The target is a cold shock domain-containing protein from Paenibacillus.

Target sequence: MKTKGMVKWFSVKKGYGFVIGEDGQDAFVHWSNIKMDGFKALNDGVSVEYRLEPSDKGMIAKDITLVEEA

Starting binder: SEAEEEAAKKAAKDILKVIYGGLSKKEKRKIRKNPDEYNEFALSSVKEWLKRKGISVEDMSDKEYERMARFVYEFVKEKLAQQ

Predicted complex (target, then binder):
Amino acid sequence: MKTKGMVKWFSVKKGYGFVIGEDGQDAFVHWSNIKMDGFKALNDGVSVEYRLEPSDKGMIAKDITLVEEA
Amino acid sequence: SEAEEEAAKKAAKDILKVIYGGLSKKEKRKIRKNPDEYNEFALSSVKEWLKRKGISVEDMSDKEYERMARFVYEFVKEKLAQQ
Repeated sequence: MKTKGMVKWFSVKKGYGFVIGEDGQDAFVHWSNIKMDGFKALNDGVSVEYRLEPSDKGMIAKDITLVEEA
Repeated sequence: SEAEEEAAKKAAKDILKVIYGGLSKKEKRKIRKNPDEYNEFALSSVKEWLKRKGISVEDMSDKEYERMARFVYEFVKEKLAQQ
């Protein structure tokens, strides 16, 4: 099941960041889970879809794709 | 700015020459076979280059770091495509 959300922040230096879902739930983002061509990075505030996966340290965002705003 | 872009390009070219060029053929082949390895190399090589120059990663802005990493990614990708 795909979750819709927004990039809270992402750091290229760190290689990770966080997204926040429409329900207010944070999820961790590692660059390797971003599905895009070219260099993998996210800009703060952009809309994304992703699959949530639970972990010992919280929720992880998997299969992250950018969403076109209507 | 244009000056910041040119500085990032110059640094990325040095990274390509020195760090990428210093890899073994086996290491270069590993990068060629896996697109995620381009991304990983771009990130790690900027850190290695800063270390060799005596520059703290913490002193470089996120924007400058990203600019360099993106150029490294593109230059490595281009070099492997032309090889």

Nothing here has been measured: every structure and every effect on binding is a computed prediction.

The first mutant makes three replacements in the binder's helix 4: Glu66 to Gln, Arg70 to Lys and Tyr73 to His. Glu66 rests on target Val12 and Arg70 on target Phe39, while Tyr73 covers target Gly38 and Phe39 and hydrogen-bonds to the Gly38 backbone. Should the binder carry all three, its predicted affinity falls. The packing partners stay, the hydrogen bond goes, and binder Asp62 gains contacts along target Ser11 to Lys13. No single replacement can be blamed, and the starting binder remains the working design.

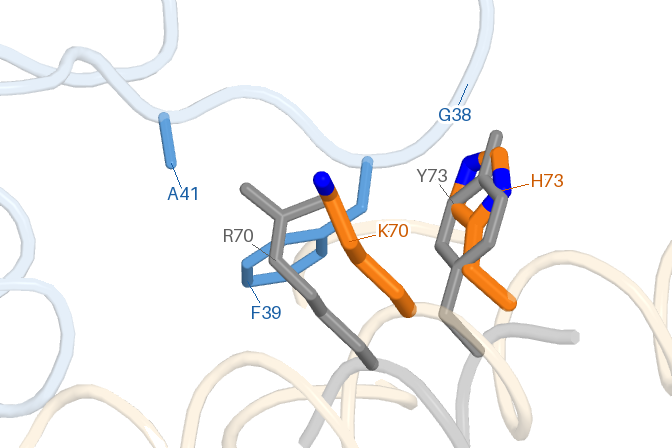
Tyr73 to His and Arg70 to Lys near target Gly38, Phe39 and Ala41, with old side chains gray, new ones orange and target residues blue. Dashes in these pictures mark polar contacts in a single prediction; only those that persist from model to model count as bonds in the text.

Next, Asp36 to Leu comes with Met60 to Asp. Asp36, in helix 3, touches target Trp31 and forms a salt bridge with target Lys40; Met60, in a loop, hydrogen-bonds through its backbone to target Lys13. Put simply, the pair is predicted to make this binder stick far less tightly. The mutant cannot be placed reliably on the target, so there are no new contacts to interpret.

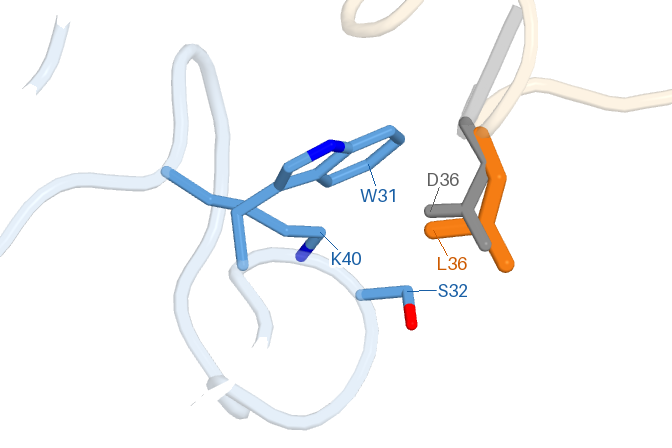
Asp36 to Leu beside target Trp31, Ser32 and Lys40.

Tyr65 to Trp enlarges a helix 4 ring that lies against target Val12 and Lys13. The replacement likely disfavors complex formation. Tryptophan reaches the same residues, but binder Lys47 loses its hydrogen bond to the Lys13 backbone, suggesting that the bigger ring disturbs the fit nearby.

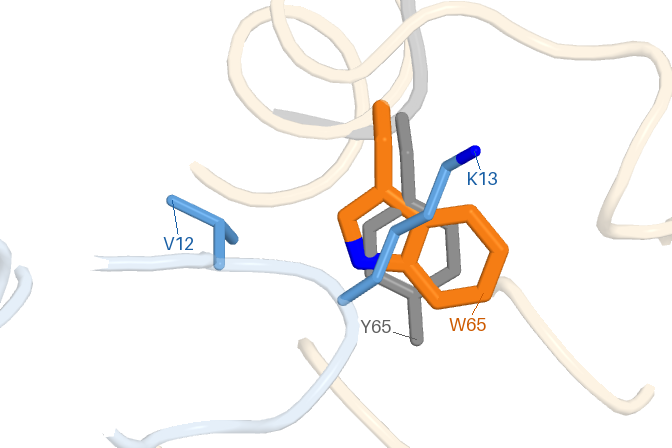
Tyr65 to Trp with target Val12 and Lys13.

Asn39 to Leu alters a helix 3 residue that nestles among target Trp31, Phe39 and Lys40 and hydrogen-bonds to the Lys40 backbone. The computed verdict: destabilizing for binding. Leucine keeps those neighbors but cannot make the bond, and binder Leu43 loses touch with Trp31 and Phe39. The asparagine's amide probably helps hold the helix in position.

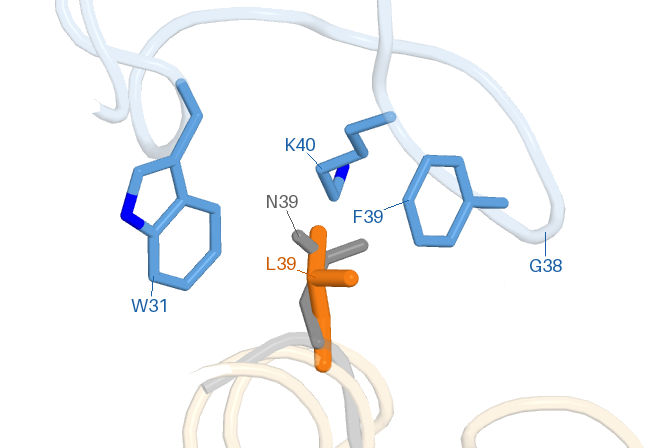
Asn39 to Leu among target Trp31, Gly38, Phe39 and Lys40.

Glu66 to Pro changes one of the helix 4 contacts with target Val12. Should the binder carry this proline, its affinity is expected to fall sharply. No dependable bound arrangement emerges. Proline lacks the backbone hydrogen that a helix needs, so it may distort this stretch.

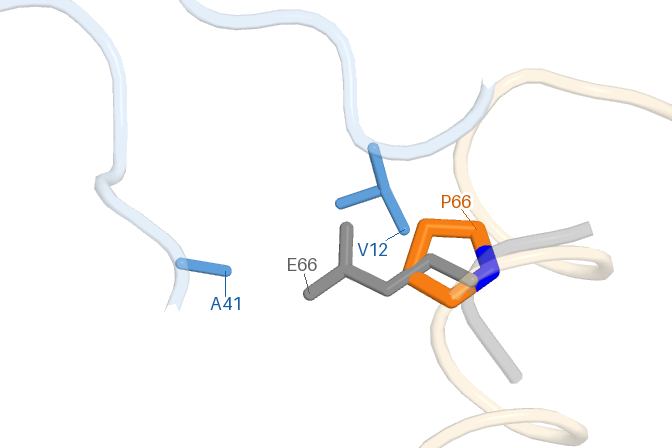
Glu66 to Pro near target Val12 and Ala41.

Glu66 to Asp keeps the charge beside target Val12 but shortens the side chain. Put simply, the modelled binder sticks less tightly. Aspartate still touches Val12, so the contacts leave the decline unexplained.

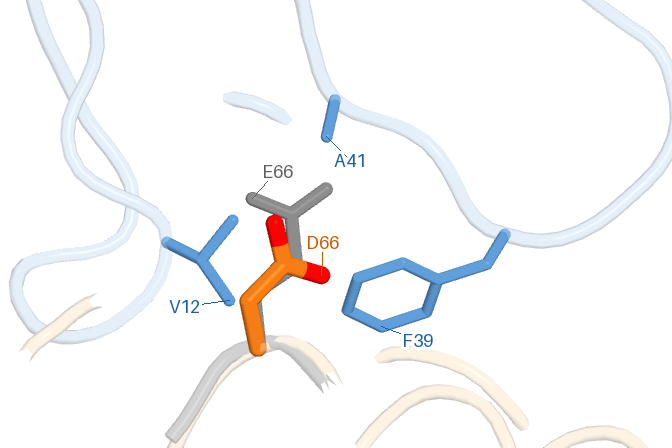
Glu66 to Asp with target Val12, Phe39 and Ala41.

Tyr73 to Phe keeps the ring over target Gly38 and Phe39 and removes the hydroxyl that bonds to the Gly38 backbone. This likely leaves complex formation about unaffected, and the working design keeps its tyrosine. Phenylalanine covers the same residues, which suggests that the hydrogen bond adds little.

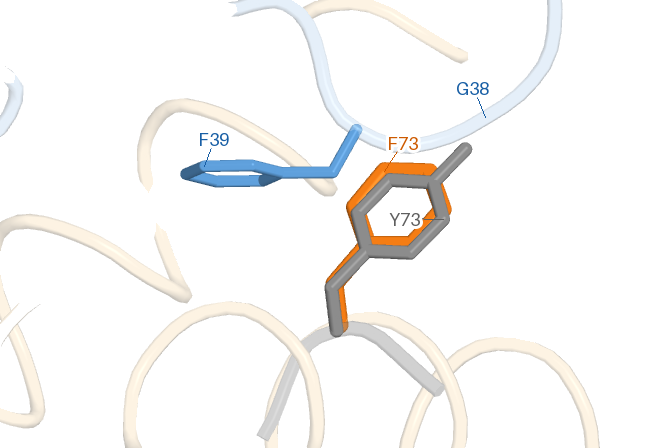
Tyr73 to Phe over target Gly38 and Phe39.

Asp62 to Glu lengthens a helix 4 side chain that leans on target Lys13 and forms a salt bridge with it. The predicted verdict: stabilizing for binding. Glutamate gives up the salt bridge but still touches Lys13, and now it meets target Ser11, hydrogen-bonding to that residue and to the target's Val12 backbone. The extra carbon seems to bring these polar partners within reach. Glu62 joins the working design.

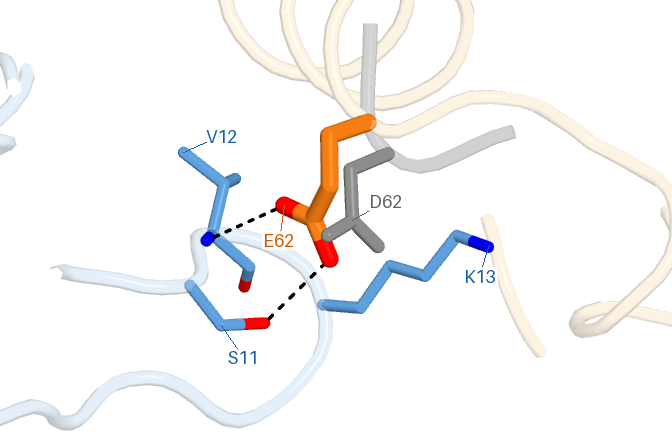
Asp62 to Glu alongside target Ser11, Val12 and Lys13.

In helix 3, Asp36 to Glu is paired with Tyr38 to Arg. Asp36 touches target Trp31 and pairs with the charge of target Lys40, whereas Tyr38 has no lasting contact with the target. Should the binder carry both, its predicted affinity rises, and both are carried forward. Glu36 stays on Trp31 without the salt bridge, Arg38 finds no steady partner, and binder Tyr73 loses its bond to target Gly38. These contacts do not account for the gain, and neither replacement can take the credit alone.

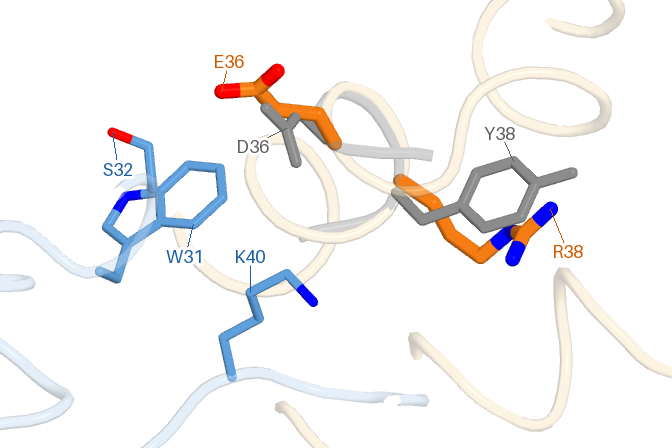
Asp36 to Glu and Tyr38 to Arg, with target Trp31, Ser32 and Lys40.

Glu58 to Arg reverses the charge of a loop residue that only grazes target Lys13. Put simply, the binder is predicted to stick much as before, and the replacement is not kept. Arginine makes the same glancing contact, so this position is probably too peripheral to matter much.

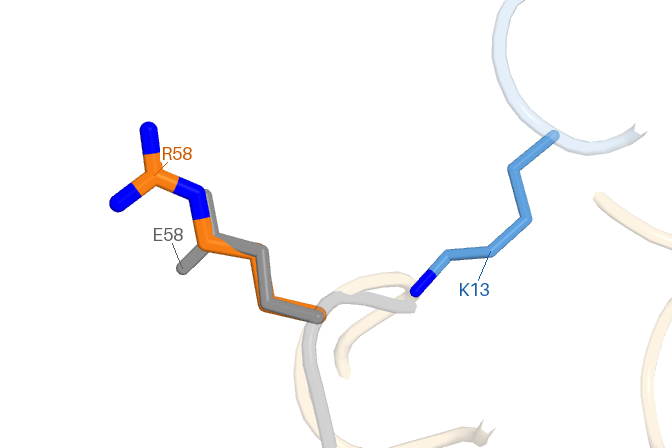
Glu58 to Arg near target Lys13.

The next mutant combines Leu43 to Phe, Glu58 to Asp and Glu62 to Arg. Leu43, in helix 3, sits among target Val12, Trp31 and Phe39; Glu58 brushes target Lys13; and Glu62 bonds to target Ser11 and Val12. Together, the replacements likely disfavor complex formation strongly. Phe43 adds a contact with target Gly15, Asp58 stays marginal, and Arg62 trades the glutamate's partners for a bond to the target's Phe10 backbone and a salt bridge with target Asp44. Binder Asn39 leaves target Phe39 and bonds to the target's Gly38 backbone. The bulkier residues may be shifting the interface into a poorer fit.

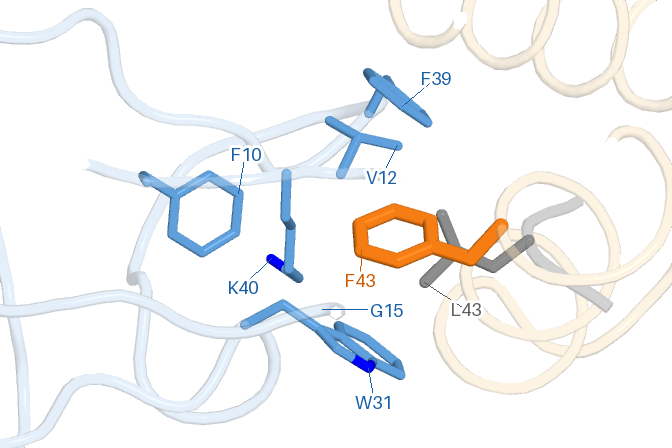
Leu43 to Phe amid target Val12, Gly15, Trp31 and Phe39.

Val57 to Ile arrives with Glu62 to Phe. Val57, in the loop, holds target Lys13 through packing and a backbone hydrogen bond, while Glu62 engages target Ser11 through Lys13. Should the binder carry this pair, its computed affinity drops steeply. The prediction settles on no trustworthy complex. Phenylalanine cannot supply the glutamate's hydrogen bonds, a plausible cause, though the isoleucine may contribute.

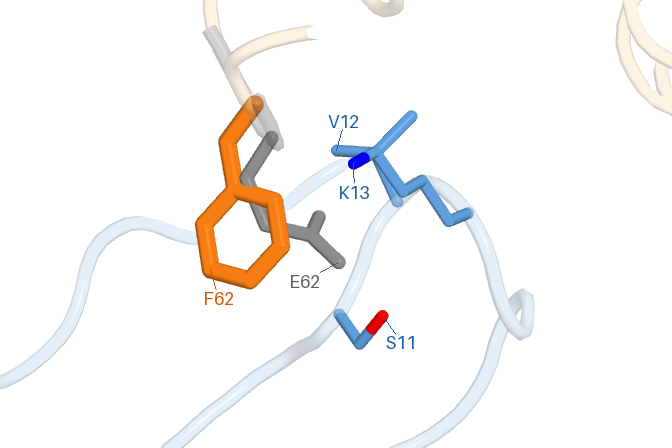
Glu62 to Phe beside target Ser11, Val12 and Lys13.

Another mutant brings together Lys25 to Glu, Leu43 to Val and Tyr65 to Phe. Lys25, in helix 2, makes no consistent target contact; Leu43 touches target Val12, Trp31 and Phe39; and Tyr65 lies on target Val12 and Lys13. Put simply, the trio is predicted to make the binder stick more tightly, and all three enter the working design. Glu25 remains unengaged, Val43 touches only Phe39, Phe65 keeps the tyrosine's partners, and binder Lys47 now rests against Lys13. Smaller side chains may let the surfaces settle together, although the individual effects cannot be separated.

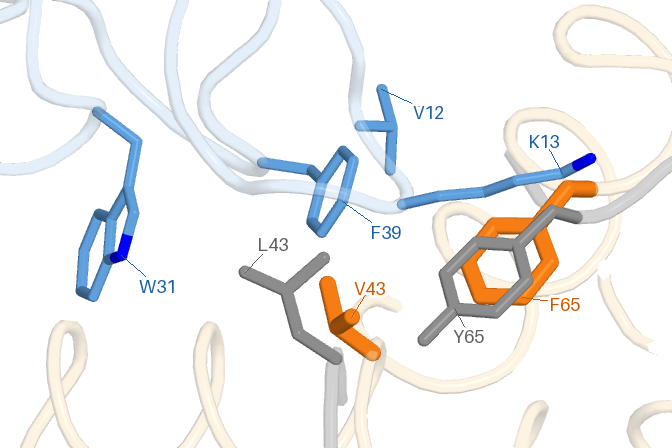
Leu43 to Val and Tyr65 to Phe, with target Val12, Lys13, Trp31 and Phe39.

Glu40 to Ala is then combined with Glu62 to Tyr. Glu40, in helix 3, only skims target Trp31 at this stage, while Glu62 has its hydrogen bonds to target Ser11 and Val12. The modelled verdict: strongly destabilizing for binding. Ala40 is just as marginal, and Tyr62 retains only a contact with target Lys13. The lost bonds at position 62 look like the likelier cause, though the pairing leaves that unproven.

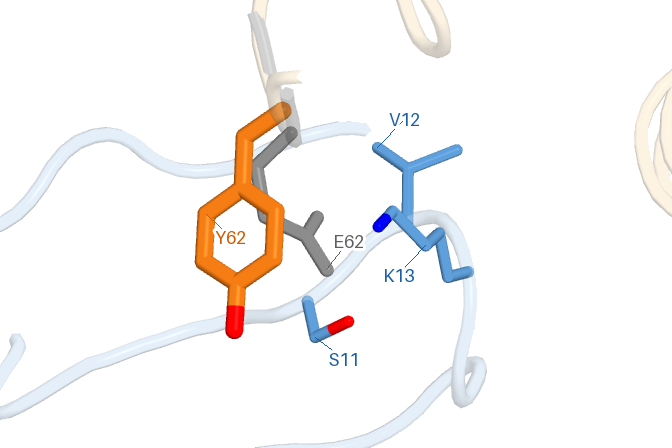
Glu62 to Tyr next to target Ser11, Val12 and Lys13.

Ala42 to Glu puts a longer, charged side chain where helix 3 meets target Phe39. It likely disfavors complex formation by a wide margin. Glu42 still touches the ring, but binder Asn39 and Val43 both lose it, and Asn39 also loses its bond to the target's Lys40 backbone. Glutamate seems too large and polar for this snug hydrophobic spot.

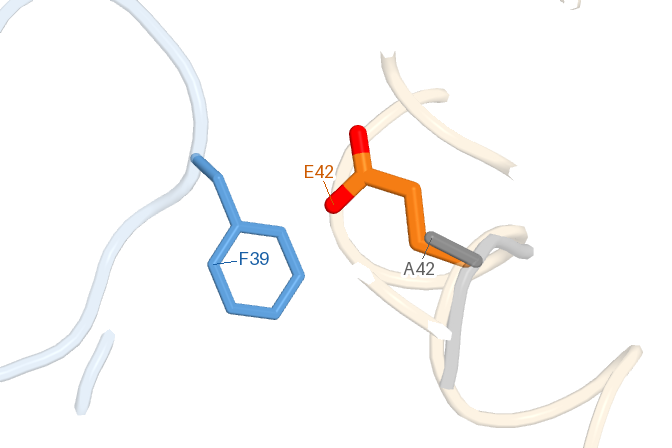
Ala42 to Glu against target Phe39.

Asn39 to Ile, Glu62 to Arg and Glu66 to Phe make up the next mutant. Asn39 bonds to target Lys40 beside target Trp31 and Phe39, Glu62 bonds to target Ser11 and Val12, and Glu66 touches that same valine. Should the binder carry all three, its predicted affinity plummets. Its position on the target becomes uncertain, perhaps because both hydrogen-bonding anchors change at once.

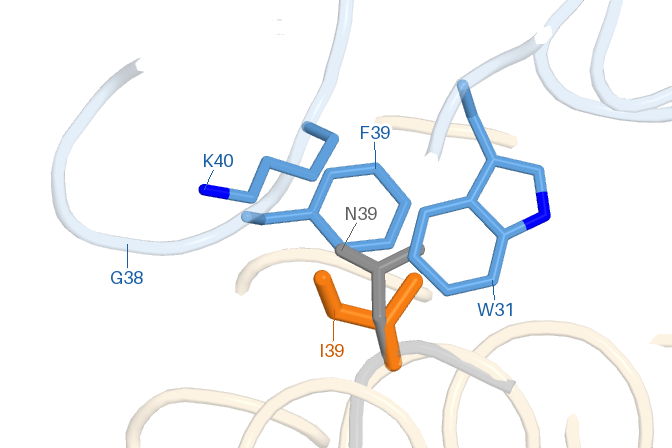
Asn39 to Ile, with the mutant overlaid on the working design's pose, near target Trp31, Gly38, Phe39 and Lys40.

The best design overall carries Lys25 to Glu, Asp36 to Glu, Tyr38 to Arg, Leu43 to Val, Asp62 to Glu and Tyr65 to Phe. It is predicted to bind far better than the starting binder, with a confidently modelled interface.

Final binder: SEAEEEAAKKAAKDILKVIYGGLSEKEKRKIRKNPEERNEFAVSSVKEWLKRKGISVEDMSEKEFERMARFVYEFVKEKLAQQ

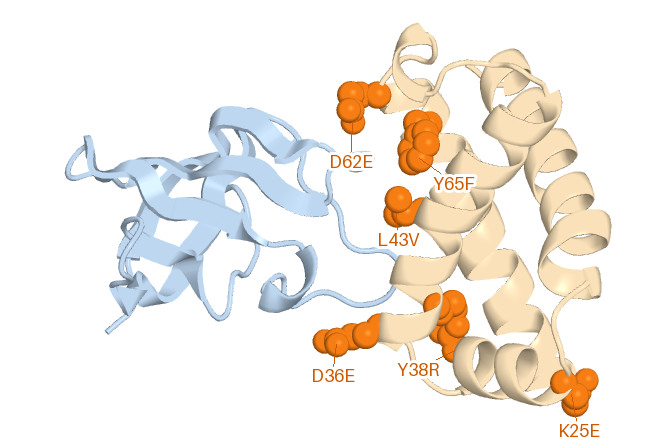
The whole final complex, with the target pale blue, the binder pale orange and side chains that differ from the start as orange spheres.

The predictions favor a binder that grips two patches of this target. At target Trp31, Phe39 and Lys40, they favor asparagine at binder position 39, which both packs and bonds to the backbone, and a small nonpolar residue at 42. Binder Val43, Ala69, Arg70 and Tyr73 help surround target Phe39, with phenylalanine serving about as well at 73, while binder Glu36 rests on target Trp31.

At the target's Ser11 to Lys13 stretch, the clearest preference is glutamate at binder position 62, long enough to reach its hydrogen-bond partners. Position 65 suits a single aromatic ring, position 66 does best with glutamate among the residues tried, and binder Lys47, Val57 and Met60 hold target Lys13 through hydrogen bonds involving backbone atoms.

The predictions argue against leucine at binder position 39, glutamate at 42, tryptophan at 65, and proline or aspartate at 66. Every mutant with arginine or an aromatic ring at 62 also fares far worse, though always in the company of other replacements.